# Reading an antibody interface with a nuclear transport factor 2 family protein

A lone proline, its rigid ring at the start of a helix, is the most distinctive residue of this site. The target is a nuclear transport factor 2 family protein from Bacteroidota, and the binder is an antibody Fv.

Target sequence: MKINVPKDCDNAPKRKIIRDFIIAWFKKEWSDIENIIEDEFQFRIVGKQTVENKKDLQKYLQNGVEVTTLTIDEVLSHGKFGACNGSVELNKQTIDFAYFFSFKSAGKNTVTKISEYKIPCKN

Starting design: VH: QVQLQESGPGLVKPSQTLSLTCSFSGFSLNTAEVAVGWIRQPSGKGLEWLAYIYWNDEKEYNPSLKSRLTISKDTSKNQVSLKITSVTAADTAVYFCARDDDQVIDYWGQGTLVTVSS VL: DIQMTQSTSSLSASVGDRVTITCRASQRIHGLLAWYQQKPGKAVKLLIYYADRLQSGVPSRFSGSGSGTDYTLTISSLQQEDFATYFCQQSFNTPYTFGQGTKLEIK

Every structure and outcome here comes from computational prediction, with nothing measured in a lab. Residues are numbered sequentially along each chain, not by an antibody scheme. Each mutant is made from and compared with the running best, initially the starting design.

## Light-chain CDR-L3 and CDR-L1

Problem: Light-chain Asn93 lies against target Lys108 and hydrogen-bonds to the backbone of target Asn109. What does p.Asn93Glu do?

Solution: The mutant is far less likely to bind, by the model. It cannot be placed reliably, so its contacts are unknown. The short, neutral amide may suit this target loop better than an acid, despite the nearby lysine.

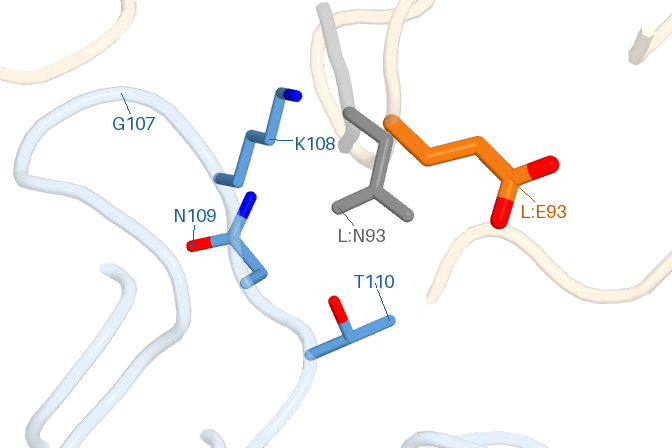
Light-chain p.Asn93Glu, old side chain gray and new orange, with target Gly107, Lys108, Asn109 and Thr110 in blue. In every panel, a dashed line is a polar contact in that particular model; the discussion ignores those that don't recur across predictions.

Problem: Light-chain Thr94 rests on target Gly107 and hydrogen-bonds through its backbone to Gly107 and Lys108. How does p.Thr94Val fare?

Solution: It is predicted to impair binding greatly, and no dependable pose emerges. Valine has nearly threonine's shape, which suggests that the hydroxyl matters.

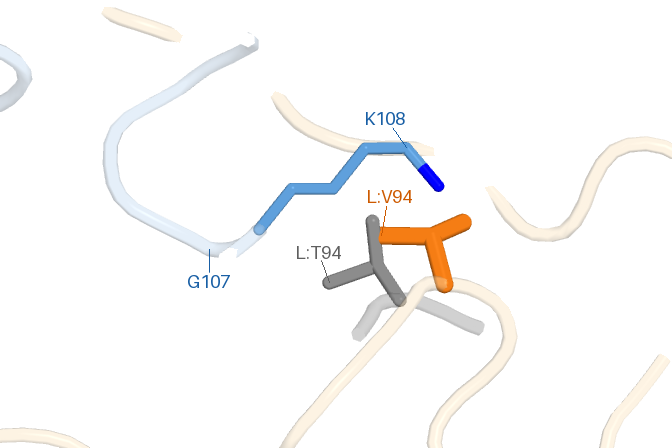
Light-chain p.Thr94Val laid onto the earlier pose, with target Gly107 and Lys108.

Problem: Light-chain Phe92 covers target Asn109 and Thr110, and its backbone hydrogen-bonds to Asn109. What follows from p.Phe92Asn?

Solution: The substitution is computed to be strongly unfavorable, leaving the binder's placement uncertain. The ring's packing probably helps position those backbone bonds.

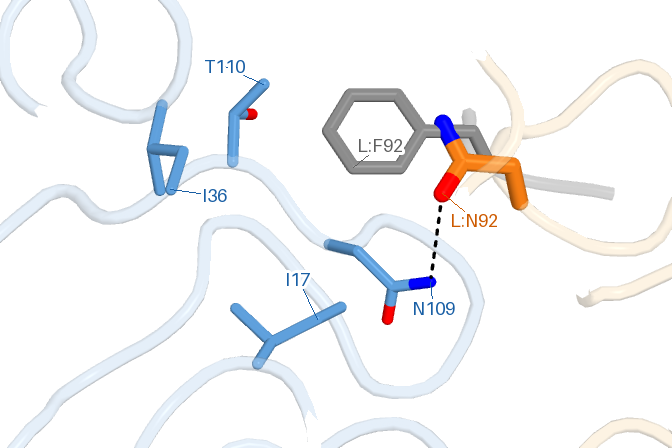
Light-chain p.Phe92Asn with target Ile17, Ile36, Asn109 and Thr110.

Problem: Light-chain Leu32, in CDR-L1, touches target Pro13. What is the effect of p.Leu32Tyr?

Solution: The mutant is predicted to bind much more weakly. Yet tyrosine contacts target Pro13 and Ile17 and hydrogen-bonds to the Pro13 backbone, while heavy-chain Trp55 reaches target His78. These gains do not explain the result, though the ring may be too bulky.

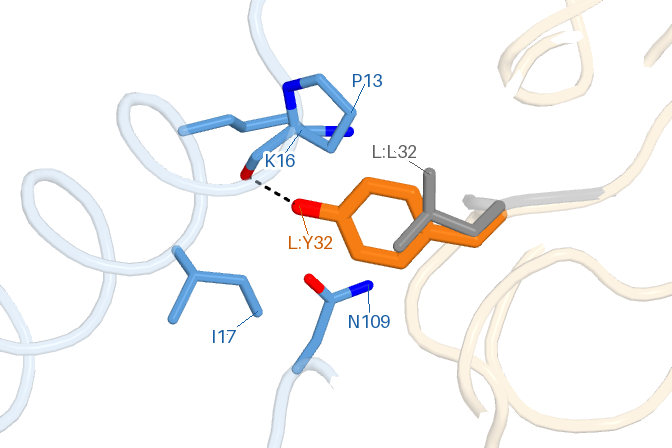
Light-chain p.Leu32Tyr with target Pro13, Lys16, Ile17 and Asn109.

Problem: Light-chain Asn93 still engages target Lys108 and Asn109. What happens with the nonpolar p.Asn93Ile?

Solution: Binding becomes far less likely, by the model. Isoleucine only grazes target Thr110, the binder shifts, and heavy-chain contacts with target Ser105, Ala106 and Gly107 disappear. As with glutamate, losing the amide's hydrogen bond is a plausible cause.

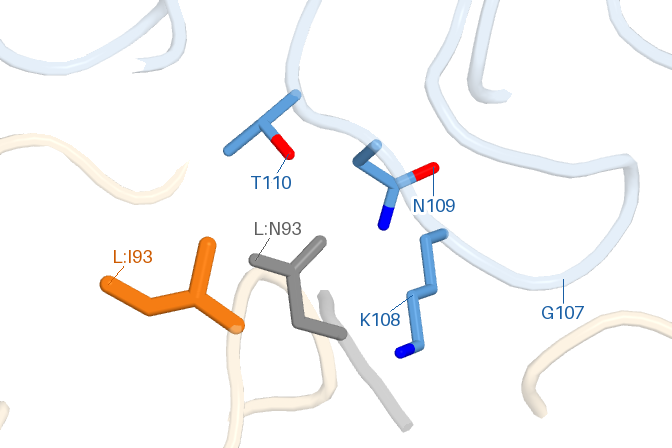
Light-chain p.Asn93Ile with target Gly107 through Thr110.

Problem: Light-chain Ser91 only brushes target Asn109. How does p.Ser91Thr compare?

Solution: It is predicted to improve binding and becomes the running best. Its backbone now hydrogen-bonds to target Asn109, and light-chain His30 gains a backbone bond to target Lys16. Light-chain Arg53 also no longer sits near that lysine's like charge. The added methyl may steady the loop.

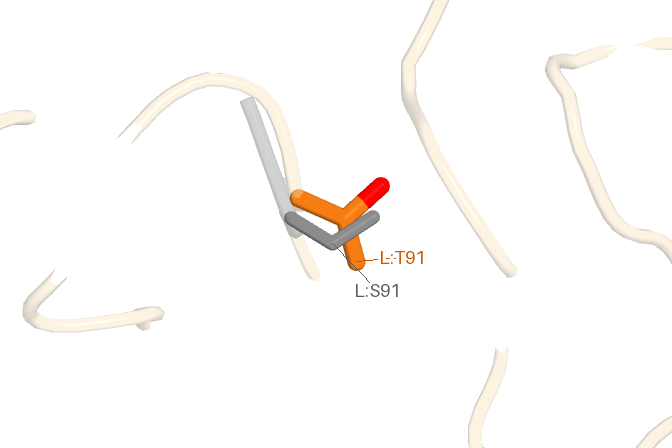
Light-chain p.Ser91Thr, with no target residue near enough to draw.

## The light-chain loops and CDR-H2

Problem: Heavy-chain Glu60 hydrogen-bonds to target Ser105, and light-chain Tyr50, in CDR-L2, lies against target Asn11 and Pro13. What do p.Glu60Val and p.Tyr50His do together?

Solution: The pair is computed to be unfavorable. Valine finds no lasting contact, while histidine keeps target Pro13 and bonds to the target Asp10 backbone. Light-chain Asn93 also loses its contacts. A looser hold on the target loop may be responsible, but neither substitution is isolated.

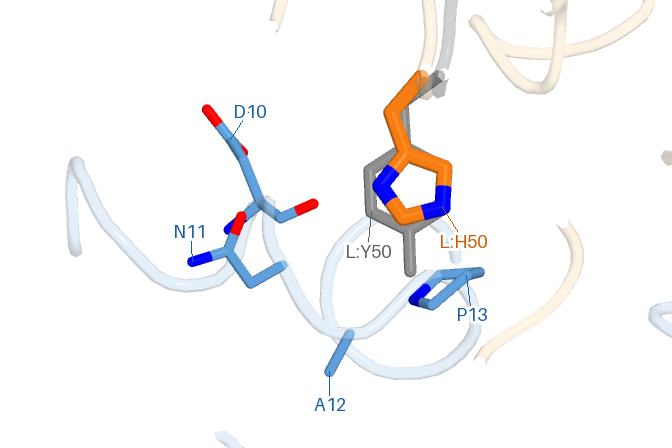
Light-chain p.Tyr50His with target Asp10, Asn11, Ala12 and Pro13.

Problem: Light-chain His30, in CDR-L1, nestles against target Ile17, Asn35 and Ile36, with hydrogen bonds to Lys16 and Asn35. What comes of p.His30Thr?

Solution: The mutant is predicted to bind far more weakly. Threonine scarcely reaches target Asn35 and Ile36, so it is probably too short to fill the ring's place.

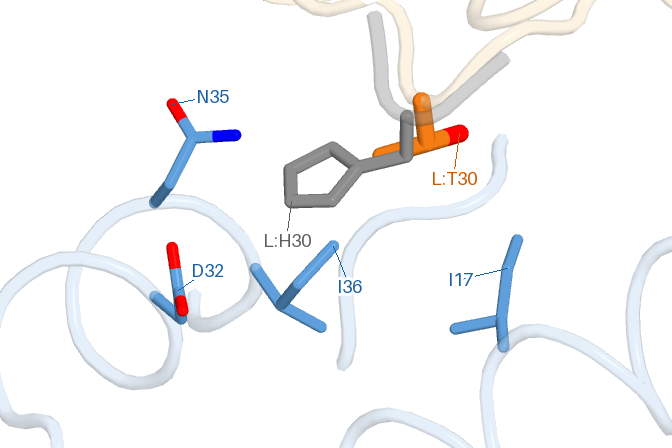
Light-chain p.His30Thr with target Ile17, Asp32, Asn35 and Ile36.

Problem: Light-chain Arg53 contacts target Asp10 and Asn11, and light-chain Thr94 holds target Gly107 and Lys108. How do p.Arg53Asn and p.Thr94Asp fare together?

Solution: They are predicted to impair binding severely. Asparagine keeps a hydrogen bond to target Asn11, while aspartate trades threonine's backbone bonds for a salt bridge with target Lys108. That may be a poor exchange, although either substitution could contribute.

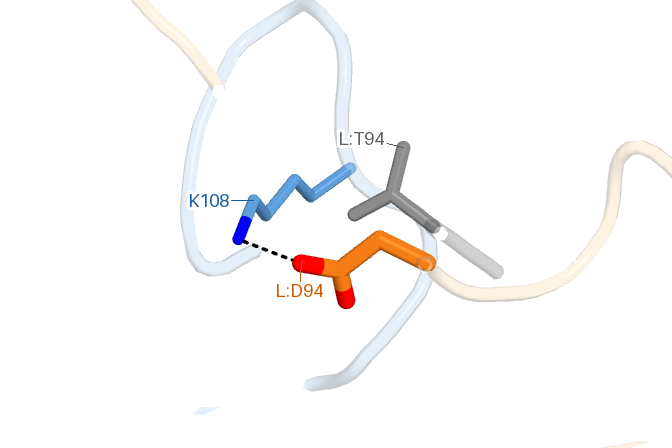
Light-chain p.Thr94Asp with target Lys108, the old binder laid onto the new pose.

Problem: With light-chain Thr94 still bonded to target Gly107 and Lys108, what does p.Thr94Gln do alone?

Solution: This mutant is less likely to bind, by the model. Glutamine merely skims target Lys108, and the backbone bonds vanish. Taken with valine and aspartate, this suggests that both threonine's compact shape and its hydroxyl count.

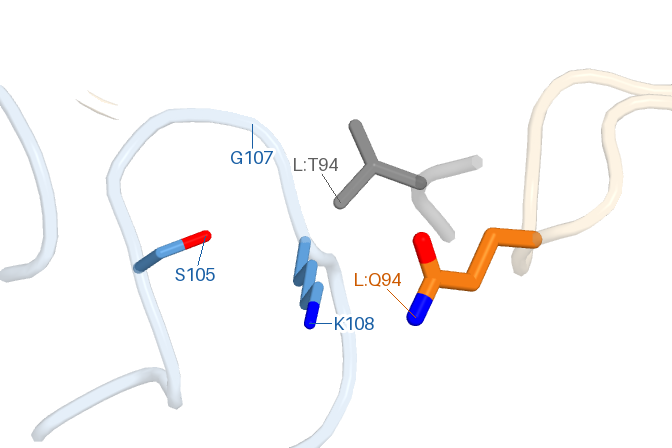
Light-chain p.Thr94Gln with target Ser105, Gly107 and Lys108.

## The CDR3 loops and their neighbors

Problem: Heavy-chain Asp102, in CDR-H3, sits against target Ala12 and Pro13. What follows from p.Asp102Tyr?

Solution: The mutant is predicted to bind more tightly and becomes the running best. Tyrosine touches the same residues, while heavy-chain Glu33 and Trp55 gain contacts with target Gly79. An aromatic ring plausibly suits this nonpolar patch better than a charge.

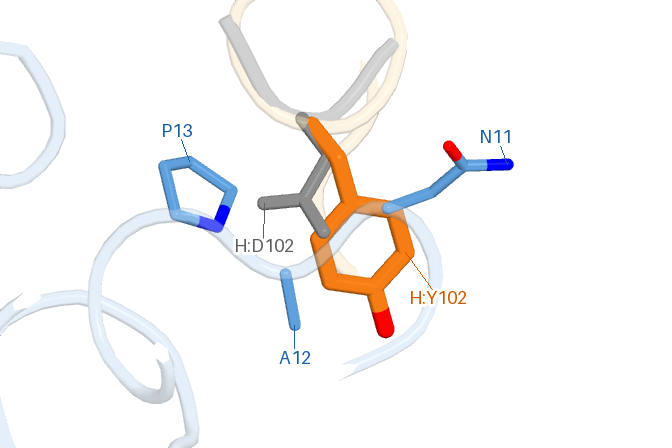
Heavy-chain p.Asp102Tyr with target Asn11, Ala12 and Pro13.

Problem: Light-chain His30 meets target Ile17 and Ile36 and bonds to Lys16 and Asn35. What is the effect of p.His30Pro?

Solution: It is computed to be highly unfavorable. Proline makes only a glancing contact with target Lys16. Like threonine, it apparently cannot supply histidine's reach and hydrogen bonding.

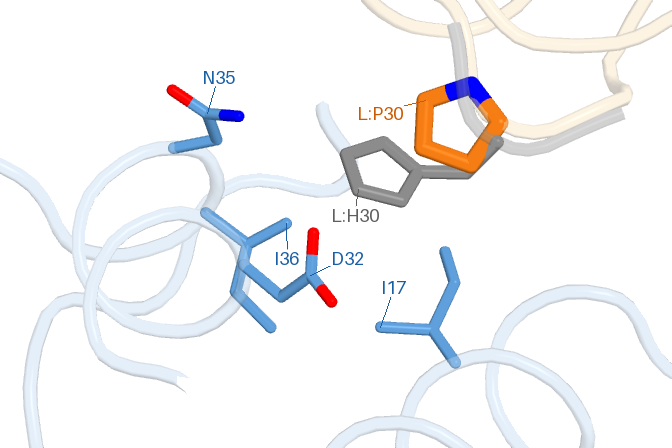
Light-chain p.His30Pro with target Ile17, Asp32, Asn35 and Ile36.

Problem: Heavy-chain Tyr54, in CDR-H2, rests on target Ala106, and light-chain Phe92 on target Asn109 and Thr110. What happens with p.Tyr54Phe plus p.Phe92Arg?

Solution: The mutant is much less likely to bind, by the model. The new phenylalanine touches target Ala106 and Gly107. Arginine keeps the backbone bonds to target Asn109 and adds a bond to target Asn35, but loses the ring's packing. That loss echoes p.Phe92Asn, though this pair cannot establish the cause.

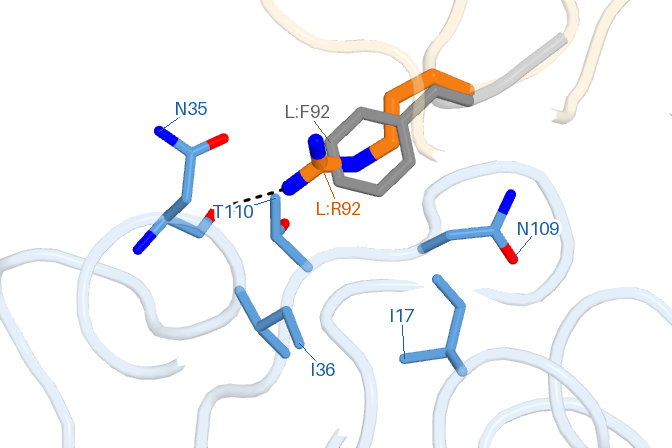
Light-chain p.Phe92Arg with target Ile17, Asn35, Ile36, Asn109 and Thr110.

## The heavy-chain loops

Problem: Heavy-chain Glu33 hydrogen-bonds to the target Gly79 backbone, and heavy-chain Tyr54 contacts target Ala106. What do p.Glu33Met and p.Tyr54Phe do together?

Solution: Predicted binding is about unchanged, and the running best stays. Methionine hardly reaches target Gly79, while phenylalanine again meets target Ala106 and Gly107. The glutamate's bond and the tyrosine's hydroxyl seem dispensable, making arginine the likelier cause in the previous mutant.

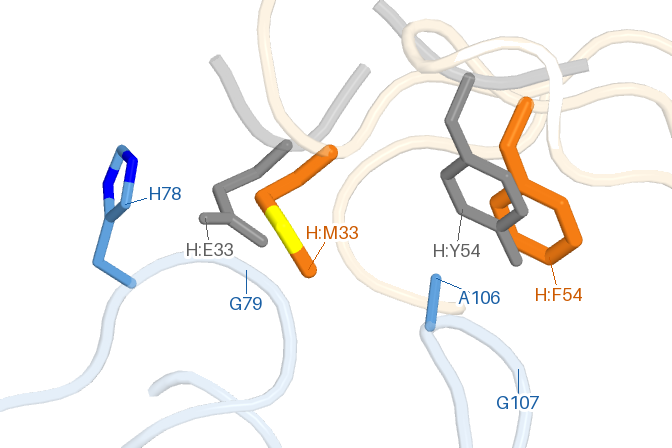
Heavy-chain p.Tyr54Phe and p.Glu33Met with target His78, Gly79, Ala106 and Gly107.

Problem: Heavy-chain Ala32, in CDR-H1, grazes target His78, and heavy-chain Tyr102 covers target Ala12 and Pro13. How does p.Ala32Pro fare with the reversion p.Tyr102Asp?

Solution: The pair is computed to be roughly neutral and is not kept. Proline also just grazes target His78, and aspartate contacts only target Pro13. Proline might offset the loss of tyrosine, but the contacts do not show how.

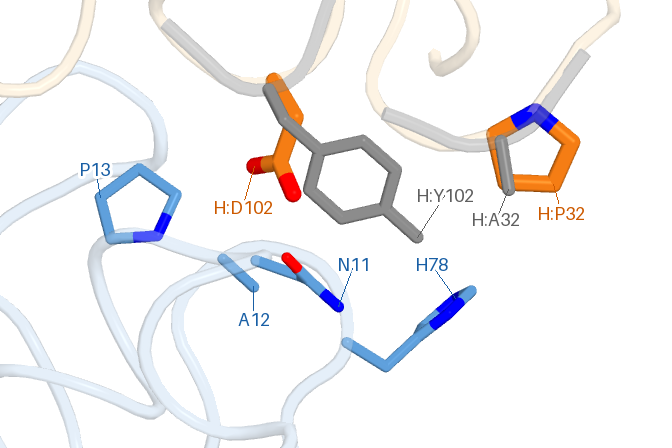
Heavy-chain p.Tyr102Asp and p.Ala32Pro with target Asn11, Ala12, Pro13 and His78.

Problem: Heavy-chain Tyr54 still leans on target Ala106. What comes of p.Tyr54Gln?

Solution: It is predicted to impair binding. Glutamine keeps that contact, but nearby hydrogen bonds rearrange, and light-chain Tyr96 loses its bond to target Gly107. Since phenylalanine seems tolerated, an aromatic ring may help organize this region.

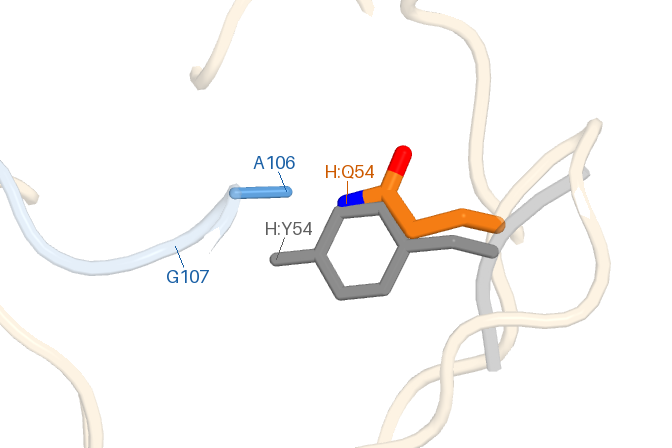
Heavy-chain p.Tyr54Gln with target Ala106 and Gly107.

Problem: Heavy-chain Ala32 brushes target His78, while heavy-chain Asp101, in CDR-H3, has no persistent target contact. What do p.Ala32Pro and p.Asp101Phe do together?

Solution: The mutant is more likely to bind, by the model, and becomes the running best. Proline only brushes target His78, phenylalanine finds no stable partner, and light-chain Tyr50 leaves target Pro13. The contacts do not explain the gain. Loop shape may be involved, and neither substitution can take sole credit.

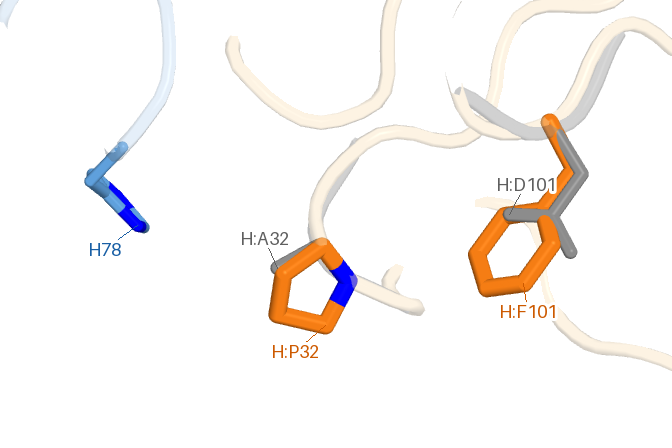
Heavy-chain p.Ala32Pro and p.Asp101Phe with target His78.

## The whole interface

The overall best carries light-chain p.Ser91Thr and heavy-chain p.Ala32Pro, p.Asp101Phe and p.Asp102Tyr. It is predicted to bind far more tightly than the starting design, with a confidently modelled interface.

Final design: VH: QVQLQESGPGLVKPSQTLSLTCSFSGFSLNTPEVAVGWIRQPSGKGLEWLAYIYWNDEKEYNPSLKSRLTISKDTSKNQVSLKITSVTAADTAVYFCARDFYQVIDYWGQGTLVTVSS VL: DIQMTQSTSSLSASVGDRVTITCRASQRIHGLLAWYQQKPGKAVKLLIYYADRLQSGVPSRFSGSGSGTDYTLTISSLQQEDFATYFCQQTFNTPYTFGQGTKLEIK

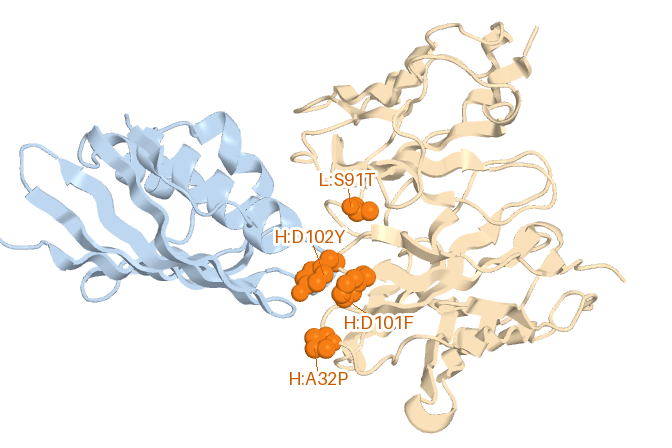
The final complex, target pale blue and binder pale orange, with side chains that differ from the start as orange spheres.

The predictions favor a CDR-L3 that grips target Gly107 through Thr110 by backbone hydrogen bonds. On the light chain, that means threonine at 91, an aromatic ring at 92, asparagine's short amide at 93 and threonine at 94. They also favor light-chain His30 against target Ile17, Asn35 and Ile36, and light-chain Leu32 on target Pro13.

On the heavy chain, they favor aromatic residues at 54, against target Ala106, and at 102, over target Ala12 and Pro13, along with the pairing of heavy-chain Pro32 and Phe101. By the model, the things to avoid are a smaller residue at light-chain 30, a bulky ring at light-chain 32, and giving up CDR-L3's fit to place an acid near target Lys108.